User: The target is the ATP-dependent Clp protease adapter protein ClpS from Planctomycetota: MWHPEIDETPLRAPLWLSYPDPPGEDPSPEIDRESSVALDEELEKLWKVVVWNDPVNLMSYVVYVLQRLFGYSLEEATELMLEVHNDGKSIVKITEQERGERYVTRLHSYGLQATMEKDN

The starting design is an 82-residue minibinder: NKIKLYEKAFKKFAKELRKIPGLDPKENLLEALNILLRIIRKEARKQGEDLDDAIKFMRKIFKEFMKEFKKEKKEKKKKKKQ

This is the structural model for those sequences.
Amino acid sequence: MWHPEIDETPLRAPLWLSYPDPPGEDPSPEIDRESSVALDEELEKLWKVVVWNDPVNLMSYVVYVLQRLFGYSLEEATELMLEVHNDGKSIVKITEQERGERYVTRLHSYGLQATMEKDN
Amino acid sequence: NKIKLYEKAFKKFAKELRKIPGLDPKENLLEALNILLRIIRKEARKQGEDLDDAIKFMRKIFKEFMKEFKKEKKEKKKKKKQ
């Protein structure tokens, strides 16, 4: 155990959210371009797995399925189930396309209504 | 509202990642992103923001965190070598 998690000031939010853009001025050139491009490419491949409310299924069953399929704790699965119940849907996982398709198929096999959608 | 959501999500994300020893968000991208999703969901609900709108900023939050995470690792590495 070498570094306590609390020895730094909290990370700041990016300042560009708080300031108007300066006209014609470049941002700091210290950006790691290779890491930024690779990260963008990975993020563009991602899909949201969505579970929809279904009055046929009991709340406890939805919790059970979420725990079974995703390995969520009881607390996490319950929070997602409450979103399904109260908001009509919940984004239960972000994943790549193939894995998302498998999740949706498995959710359907448990009798839940599920879709996947890209972040757009 | 979106600025406050972004700032809070960023800070909580950093805090949650530090709780998990050995988790490197560069090596465990999907796990880190799903932690961030959970945080954004809770913050959007608290602030009355639309979740779909809030998730649009997830990519930006994650990228900014990775910049700061790299800076922190470099500074800790230098301190250890001194």

Where does it sit?

Model: The binder has three helices and uses mainly the second and third. They cover the target's strand residues Ile91 and Ile94 and helical residues Leu39 and Leu43, while binder lysines and arginines pair with surrounding target acids, including Glu76, Glu79 and Glu83. All structures and binding outcomes here come from computer models, not measurements.

User: Would you expect F10L to destabilise the binder–target complex?

Model: Yes, the complex is predicted to be destabilised. Binder Phe10, in helix 1, rests against target Leu11, whereas leucine finds no lasting partner and the pose shifts. The smaller side chain may lack the reach. The starting design stays.

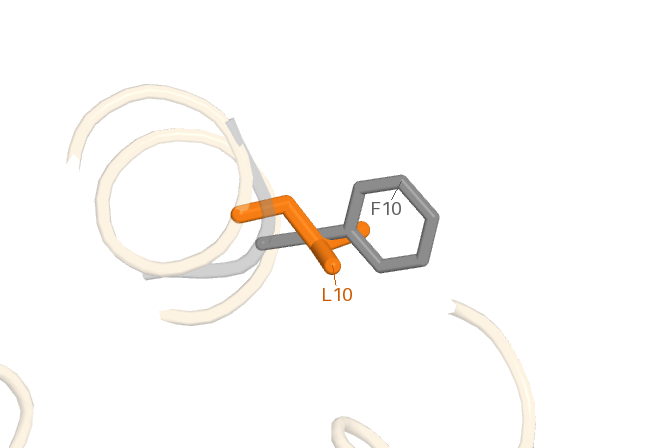
F10L, with the old binder laid onto the new pose, the old side chain gray and the new orange; target residues, blue in close-ups, are too distant to appear here. Dashes in these pictures mark polar contacts in a single prediction; the description keeps to bonds found in a majority of the models.

User: Describe the change in predicted affinity resulting from I3F, F10L, K19I and L30I.

Model: Predicted affinity holds steady, so the starting design stays. In helix 2, binder Ile30 keeps leucine's contact with target Leu46 and trades Thr95 for Glu96. Positions 3, 10 and 19 have no stable target partner. As the pose shifts, binder Lys26 gains salt bridges to target Glu42 and Glu96, while binder Asp52 loses its bridge to target Lys89. Such gains and losses may cancel.

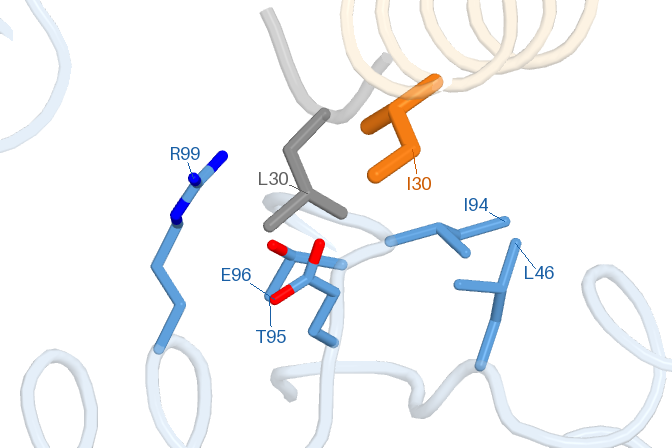
L30I with target Leu46, Ile94, Thr95, Glu96 and Arg99.

User: Explain whether the candidate with R18Y, L33I, R41L and F65R gains or loses affinity.

Model: It loses a great deal of predicted affinity and cannot be placed reliably, so it is dropped. Binder Arg18 and Phe65 start without steady contacts, but Leu33 meets target Leu43. Binder Arg41 forms a salt bridge with target Glu83 and a hydrogen bond to the backbone of Ile91. A leucine side chain can do neither, making R41L a suspect among the four.

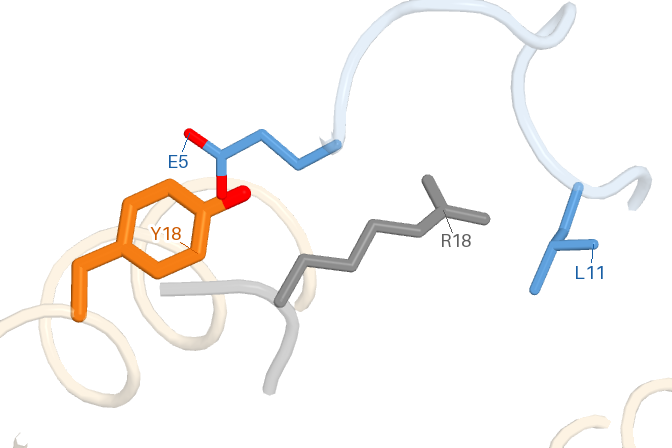
R18Y, laid onto the earlier design's pose, with target Glu5 and Leu11.

User: If the binder carried L51M, would its binding get stronger?

Model: Yes, it is predicted to get stronger, and L51M is kept. Binder Leu51, in helix 3, has no steady target contact, while the longer, flexible methionine grazes target Glu83. The pose shifts and binder Glu64 meets target Trp16, so the benefit may come from how the binder settles.

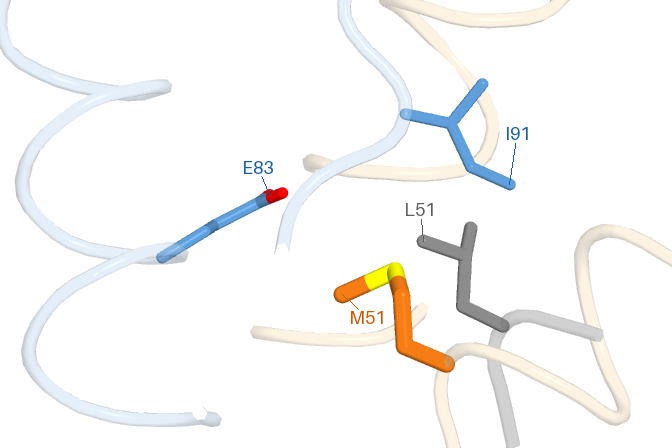
L51M with target Glu83 and Ile91.

User: Briefly: K80E and binding?

Model: It impairs predicted binding and is dropped. Neither residue at this far end of helix 3 holds onto the target. The pose shifts, with binder Arg59 reaching target Asp119 and binder Glu64 leaving target Trp16. Added negative charge may suit this acidic target poorly, but no direct contact shows that.

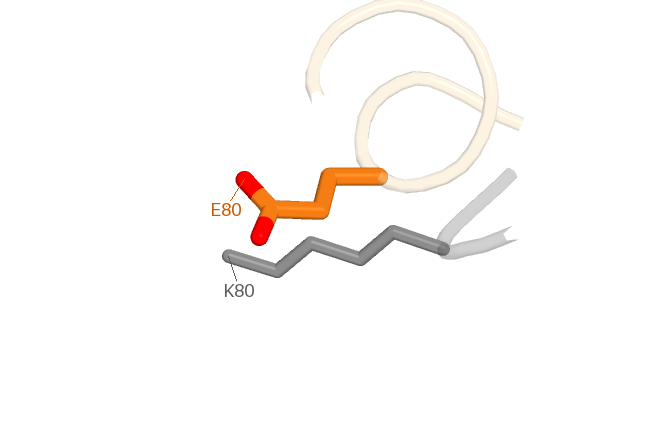
K80E, with the old binder laid onto the new pose and no target residue close enough to draw.

User: Would you expect K71R to destabilise the complex?

Model: No, predicted stability stays about the same, and the swap is not kept. Binder Lys71, in helix 3, has no regular partner, whereas arginine approaches the like-charged target Arg12. A new salt bridge between binder Arg59 and target Glu44 may offset that repulsion.

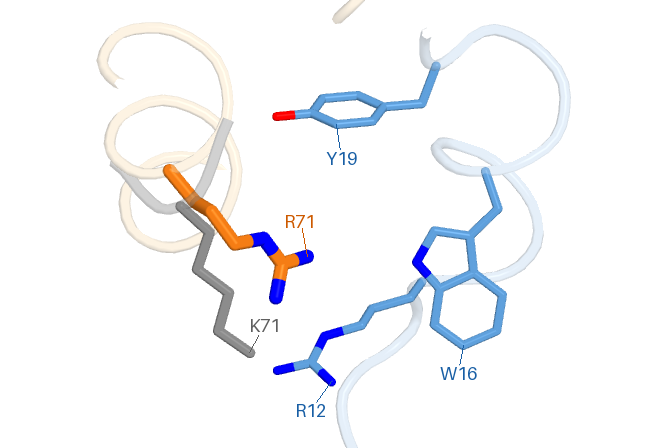
K71R with target Arg12, Trp16 and Tyr19, the old binder laid onto the new pose.

User: Describe the change in predicted affinity resulting from E49I.

Model: Predicted affinity rises, and E49I joins L51M. Binder position 49 lies in the loop between helices 2 and 3, with no steady target contact before or after. The pose shifts, and removing a negative charge might help, but the contacts do not explain the gain.

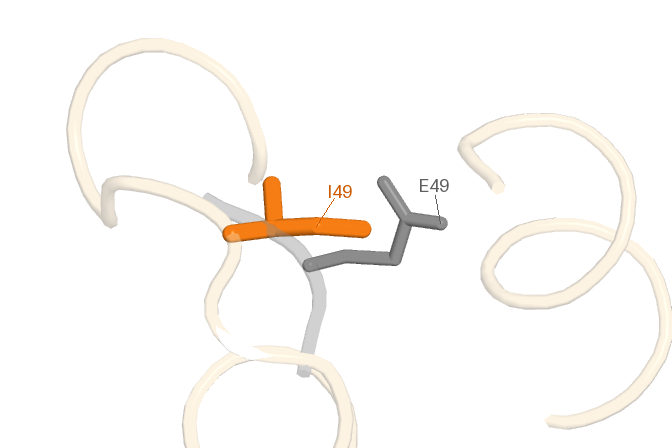
E49I, with no target residue close enough to draw.

User: Does the candidate with N34M, R45N, F65W and K70Q gain or lose affinity against the best design so far?

Model: It loses predicted affinity heavily, has no dependable pose and is discarded. Binder Asn34, in helix 2, lies against target Lys93 and Ile94 and hydrogen-bonds to the Ile94 backbone, a bond methionine is ill suited to replace. The swaps also disturb binder Arg45, bridged to target Asp87, and binder Lys70, bonded to target Ser35. Only Phe65 starts without a partner, so the blame could be shared.

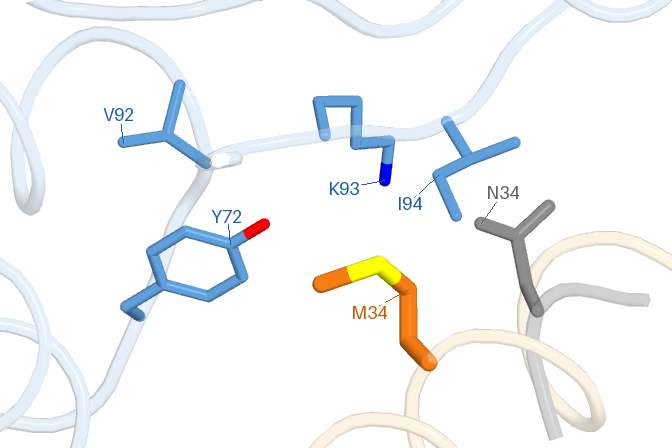
N34M with target Tyr72, Val92, Lys93 and Ile94.

User: If the binder carried L17I, I40L and F57I, would its binding get stronger?

Model: Yes, modelled binding strengthens, and all three are carried forward. There is one swap in each helix, and none makes a lasting target contact before or after. They may adjust how the helices fit together, since the pose shifts, but no single swap can be credited.

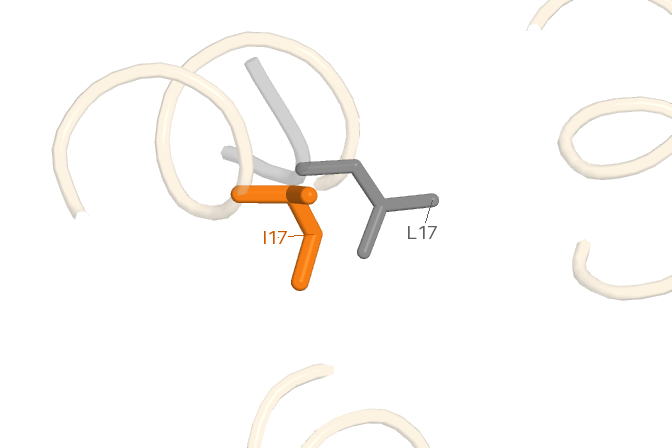
L17I, with no target residue near enough to show.

User: Briefly: K15H and binding?

Model: Essentially no predicted effect, so binder Lys15 stays. The pose shifts, but neither side chain at this helix 1 position engages the target consistently, which fits the neutral result.

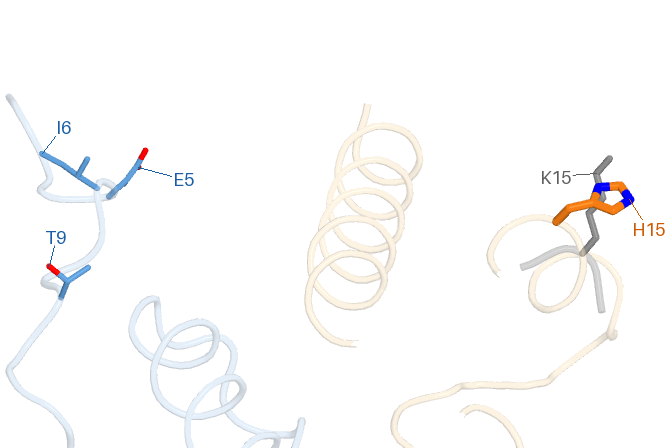
K15H with target Glu5, Ile6 and Thr9.

User: Would you expect R41E to destabilise the complex?

Model: Yes, the complex is predicted to be greatly destabilised, and the swap is rejected. Binder Arg41 lies against target Glu79, Leu80 and Glu83, forms a salt bridge with Glu83 and hydrogen-bonds to the Ile91 backbone. Glutamate loses all of this and puts a negative charge beside Glu83. In the shifted pose, binder Arg59 also loses its bond to the backbone of target Asp119. This lone swap shows that position 41 matters, probably because arginine combines reach, positive charge and hydrogen-bond donors.

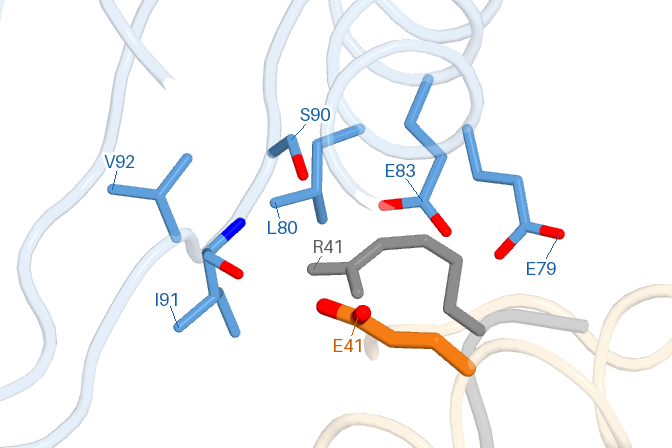
R41E with target Glu79, Leu80, Glu83 and Ile91.

User: Describe the change in predicted affinity resulting from N1S, L30V, M66A and K77E.

Model: Predicted affinity rises, and all four are kept. Binder Val30 retains target Thr95 but gives up Leu46, and binder Ala66 only brushes target Leu39, which methionine presses against. Positions 1 and 77 remain without steady contacts. The pose shifts and binder Leu29 settles onto target Leu43 and Leu46. The smaller side chains may make room for this hydrophobic contact, though no swap is tested alone.

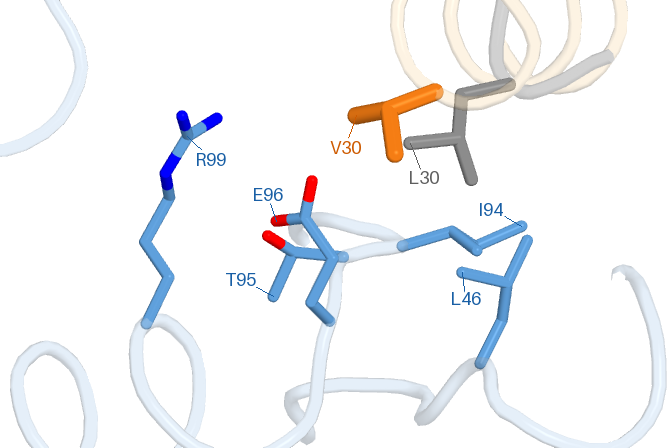
L30V with target Leu46, Ile94, Thr95, Glu96 and Arg99.

User: Explain whether the candidate with K26Y, N34L and K60I gains or loses affinity.

Model: It suffers a large predicted loss, with no trustworthy pose, and is dropped. In the best design so far, binder loop residue Lys26 skims target Ser35 and Leu39, and binder Lys60 leans on target Trp16. Binder Asn34 bonds to the backbone of target Ile94. Leucine is similar in size but lacks the amide, so losing that bond is one plausible cause.

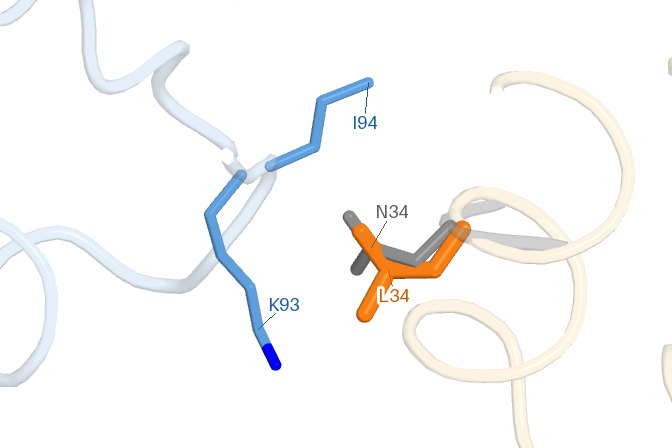
N34L, laid onto the earlier design's pose, with target Lys93 and Ile94.

User: If the binder carried K2Y, E7L, R38N and E72V, would its binding get stronger?

Model: No, it is predicted to weaken instead, and none is kept. Binder Leu7 trades a faint contact with target Pro10 for packing against Ala13 and Pro14, and binder Val72 trades one with target Trp2 for Thr9. However, binder Tyr2 loses a light touch on target Leu17, and binder Asn38 hardly reaches target Glu76, where arginine rests. The pose shifts too. Losing a long, positive side chain beside that acid may outweigh the new packing.

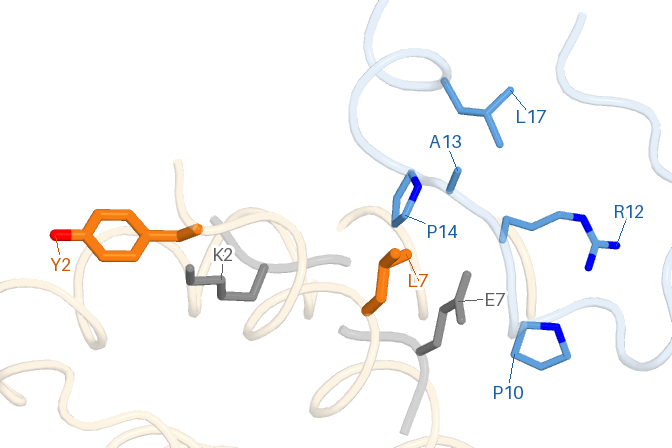
E7L and K2Y with target Pro10, Arg12, Ala13, Pro14 and Leu17.

User: Briefly: R45G and binding?

Model: No real effect is predicted, so binder Arg45 stays. Glycine gives up arginine's packing and salt bridge with target Glu79, and the pose shifts. That bridge seems dispensable, perhaps because binder Lys42 also sits by Glu79.

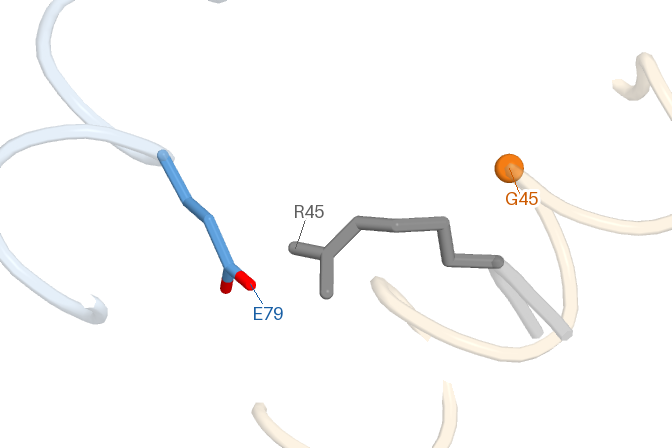
R45G with target Glu79.

User: Would you expect L29N, N34F, R41I and K70E to destabilise the complex?

Model: Yes, severe destabilisation is predicted, with no reliable pose, and the candidate is discarded. Binder Leu29 turns polar where it meets target Leu43 and Leu46. Binder Asn34 and Arg41 lose the groups that bond to the target's backbone, and binder Lys70, bonded to target Ser35, reverses charge. Any of these could contribute.

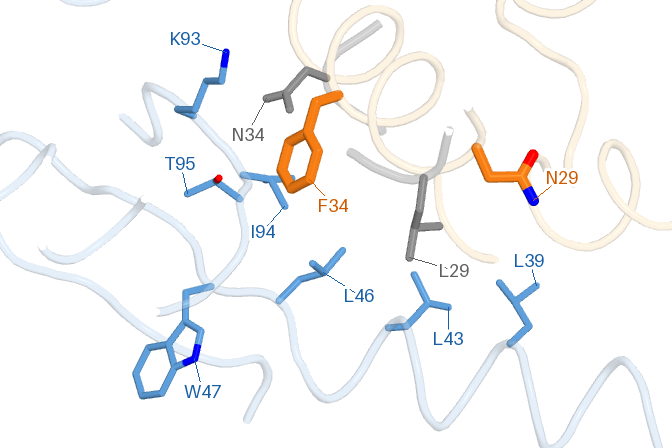
N34F and L29N, laid onto the earlier design's pose, with target Leu39, Leu43, Leu46, Lys93 and Ile94.

User: Describe the change in predicted affinity resulting from K11E, N34L, R38K and K70D.

Model: Predicted affinity falls sharply, and the swaps are dropped. In a shifted pose, binder Leu34 still lies against target Lys93 and Ile94 but lacks the backbone hydrogen bond. Binder Lys38 forms a salt bridge with target Glu76 in place of arginine's packing. Binder Glu11 loses a slight contact with target Ile6, and binder Asp70 loses the bond to target Ser35. Packing alone may be insufficient at position 34, though two charge reversals cloud that inference.

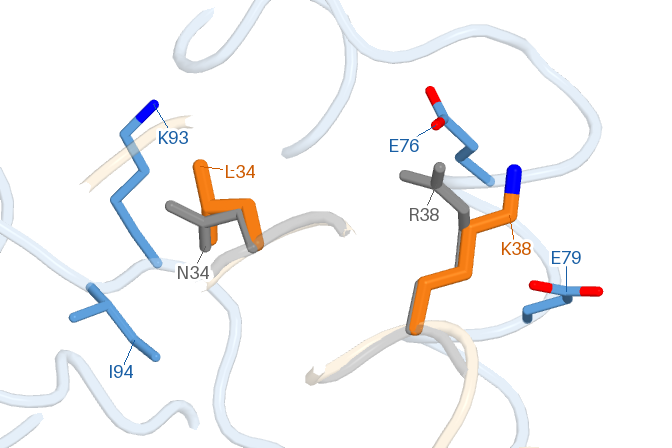
N34L and R38K with target Glu76, Glu79, Lys93 and Ile94, the old binder laid onto the new pose.

User: Does the K42H candidate gain or lose affinity against the best design so far?

Model: It loses much of its predicted affinity and is not kept. Binder Lys42, in helix 2, lies along target Glu79. Histidine hydrogen-bonds to that same residue, but the binder adopts a different pose. A shorter, mostly neutral ring may be a poor substitute for a flexible positive chain on this acidic patch.

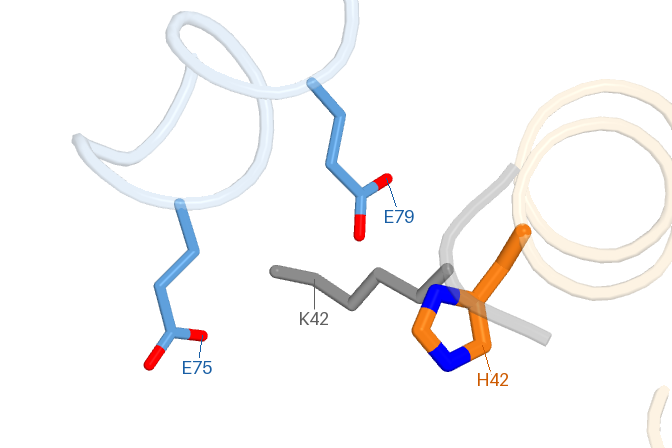
K42H with target Glu75 and Glu79.

User: Which design comes out best overall?

Model: It carries N1S, L17I, L30V, I40L, E49I, L51M, F57I, M66A and K77E. Its predicted binding is far better than the starting design's, and its interface is modelled with confidence.

Its sequence is: SKIKLYEKAFKKFAKEIRKIPGLDPKENLVEALNILLRILRKEARKQGIDMDDAIKIMRKIFKEFAKEFKKEKKEKEKKKKQ

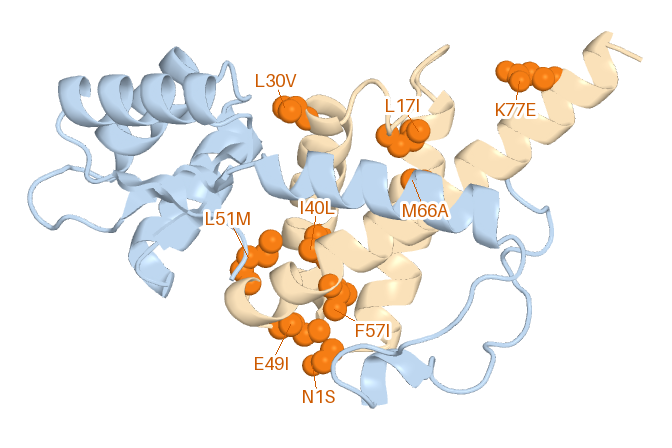
The whole final complex, with the target pale blue, the binder pale orange and side chains that differ from the start as orange spheres.

User: What does this target want from a binder?

Model: The predictions favor long, positive side chains on helix 2, facing target Glu79 and Glu83. Single swaps support binder Arg41 and Lys42, while Arg45 is expendable. They also appear to favor Asn34, which, like Arg41, bonds to the backbone of a target strand. Every candidate replacing it fares far worse, though each carries other swaps too.

Hydrophobic packing surrounds these bonds. Binder Leu37, Ile55 and Met58 cover target Ile91 and Ile94, binder Leu29, Leu33 and Phe62 cover the patch of target Leu39, Leu43 and Leu46, and binder Phe10 ends up against target Trp2. On helix 3, Arg59 and Lys63 pair with target acids and Lys70 bonds to target Ser35, though none of these three is tested alone. Smaller residues at binder positions 30 and 66 fit this arrangement, and modest swaps away from direct contact can help, possibly by adjusting the pose.

The predictions argue against an acid at binder position 41, histidine at 42, leucine at 10 as a lone swap and, less certainly, hydrophobic replacements for Asn34 or Arg41 that give up their hydrogen bonds to the target's backbone.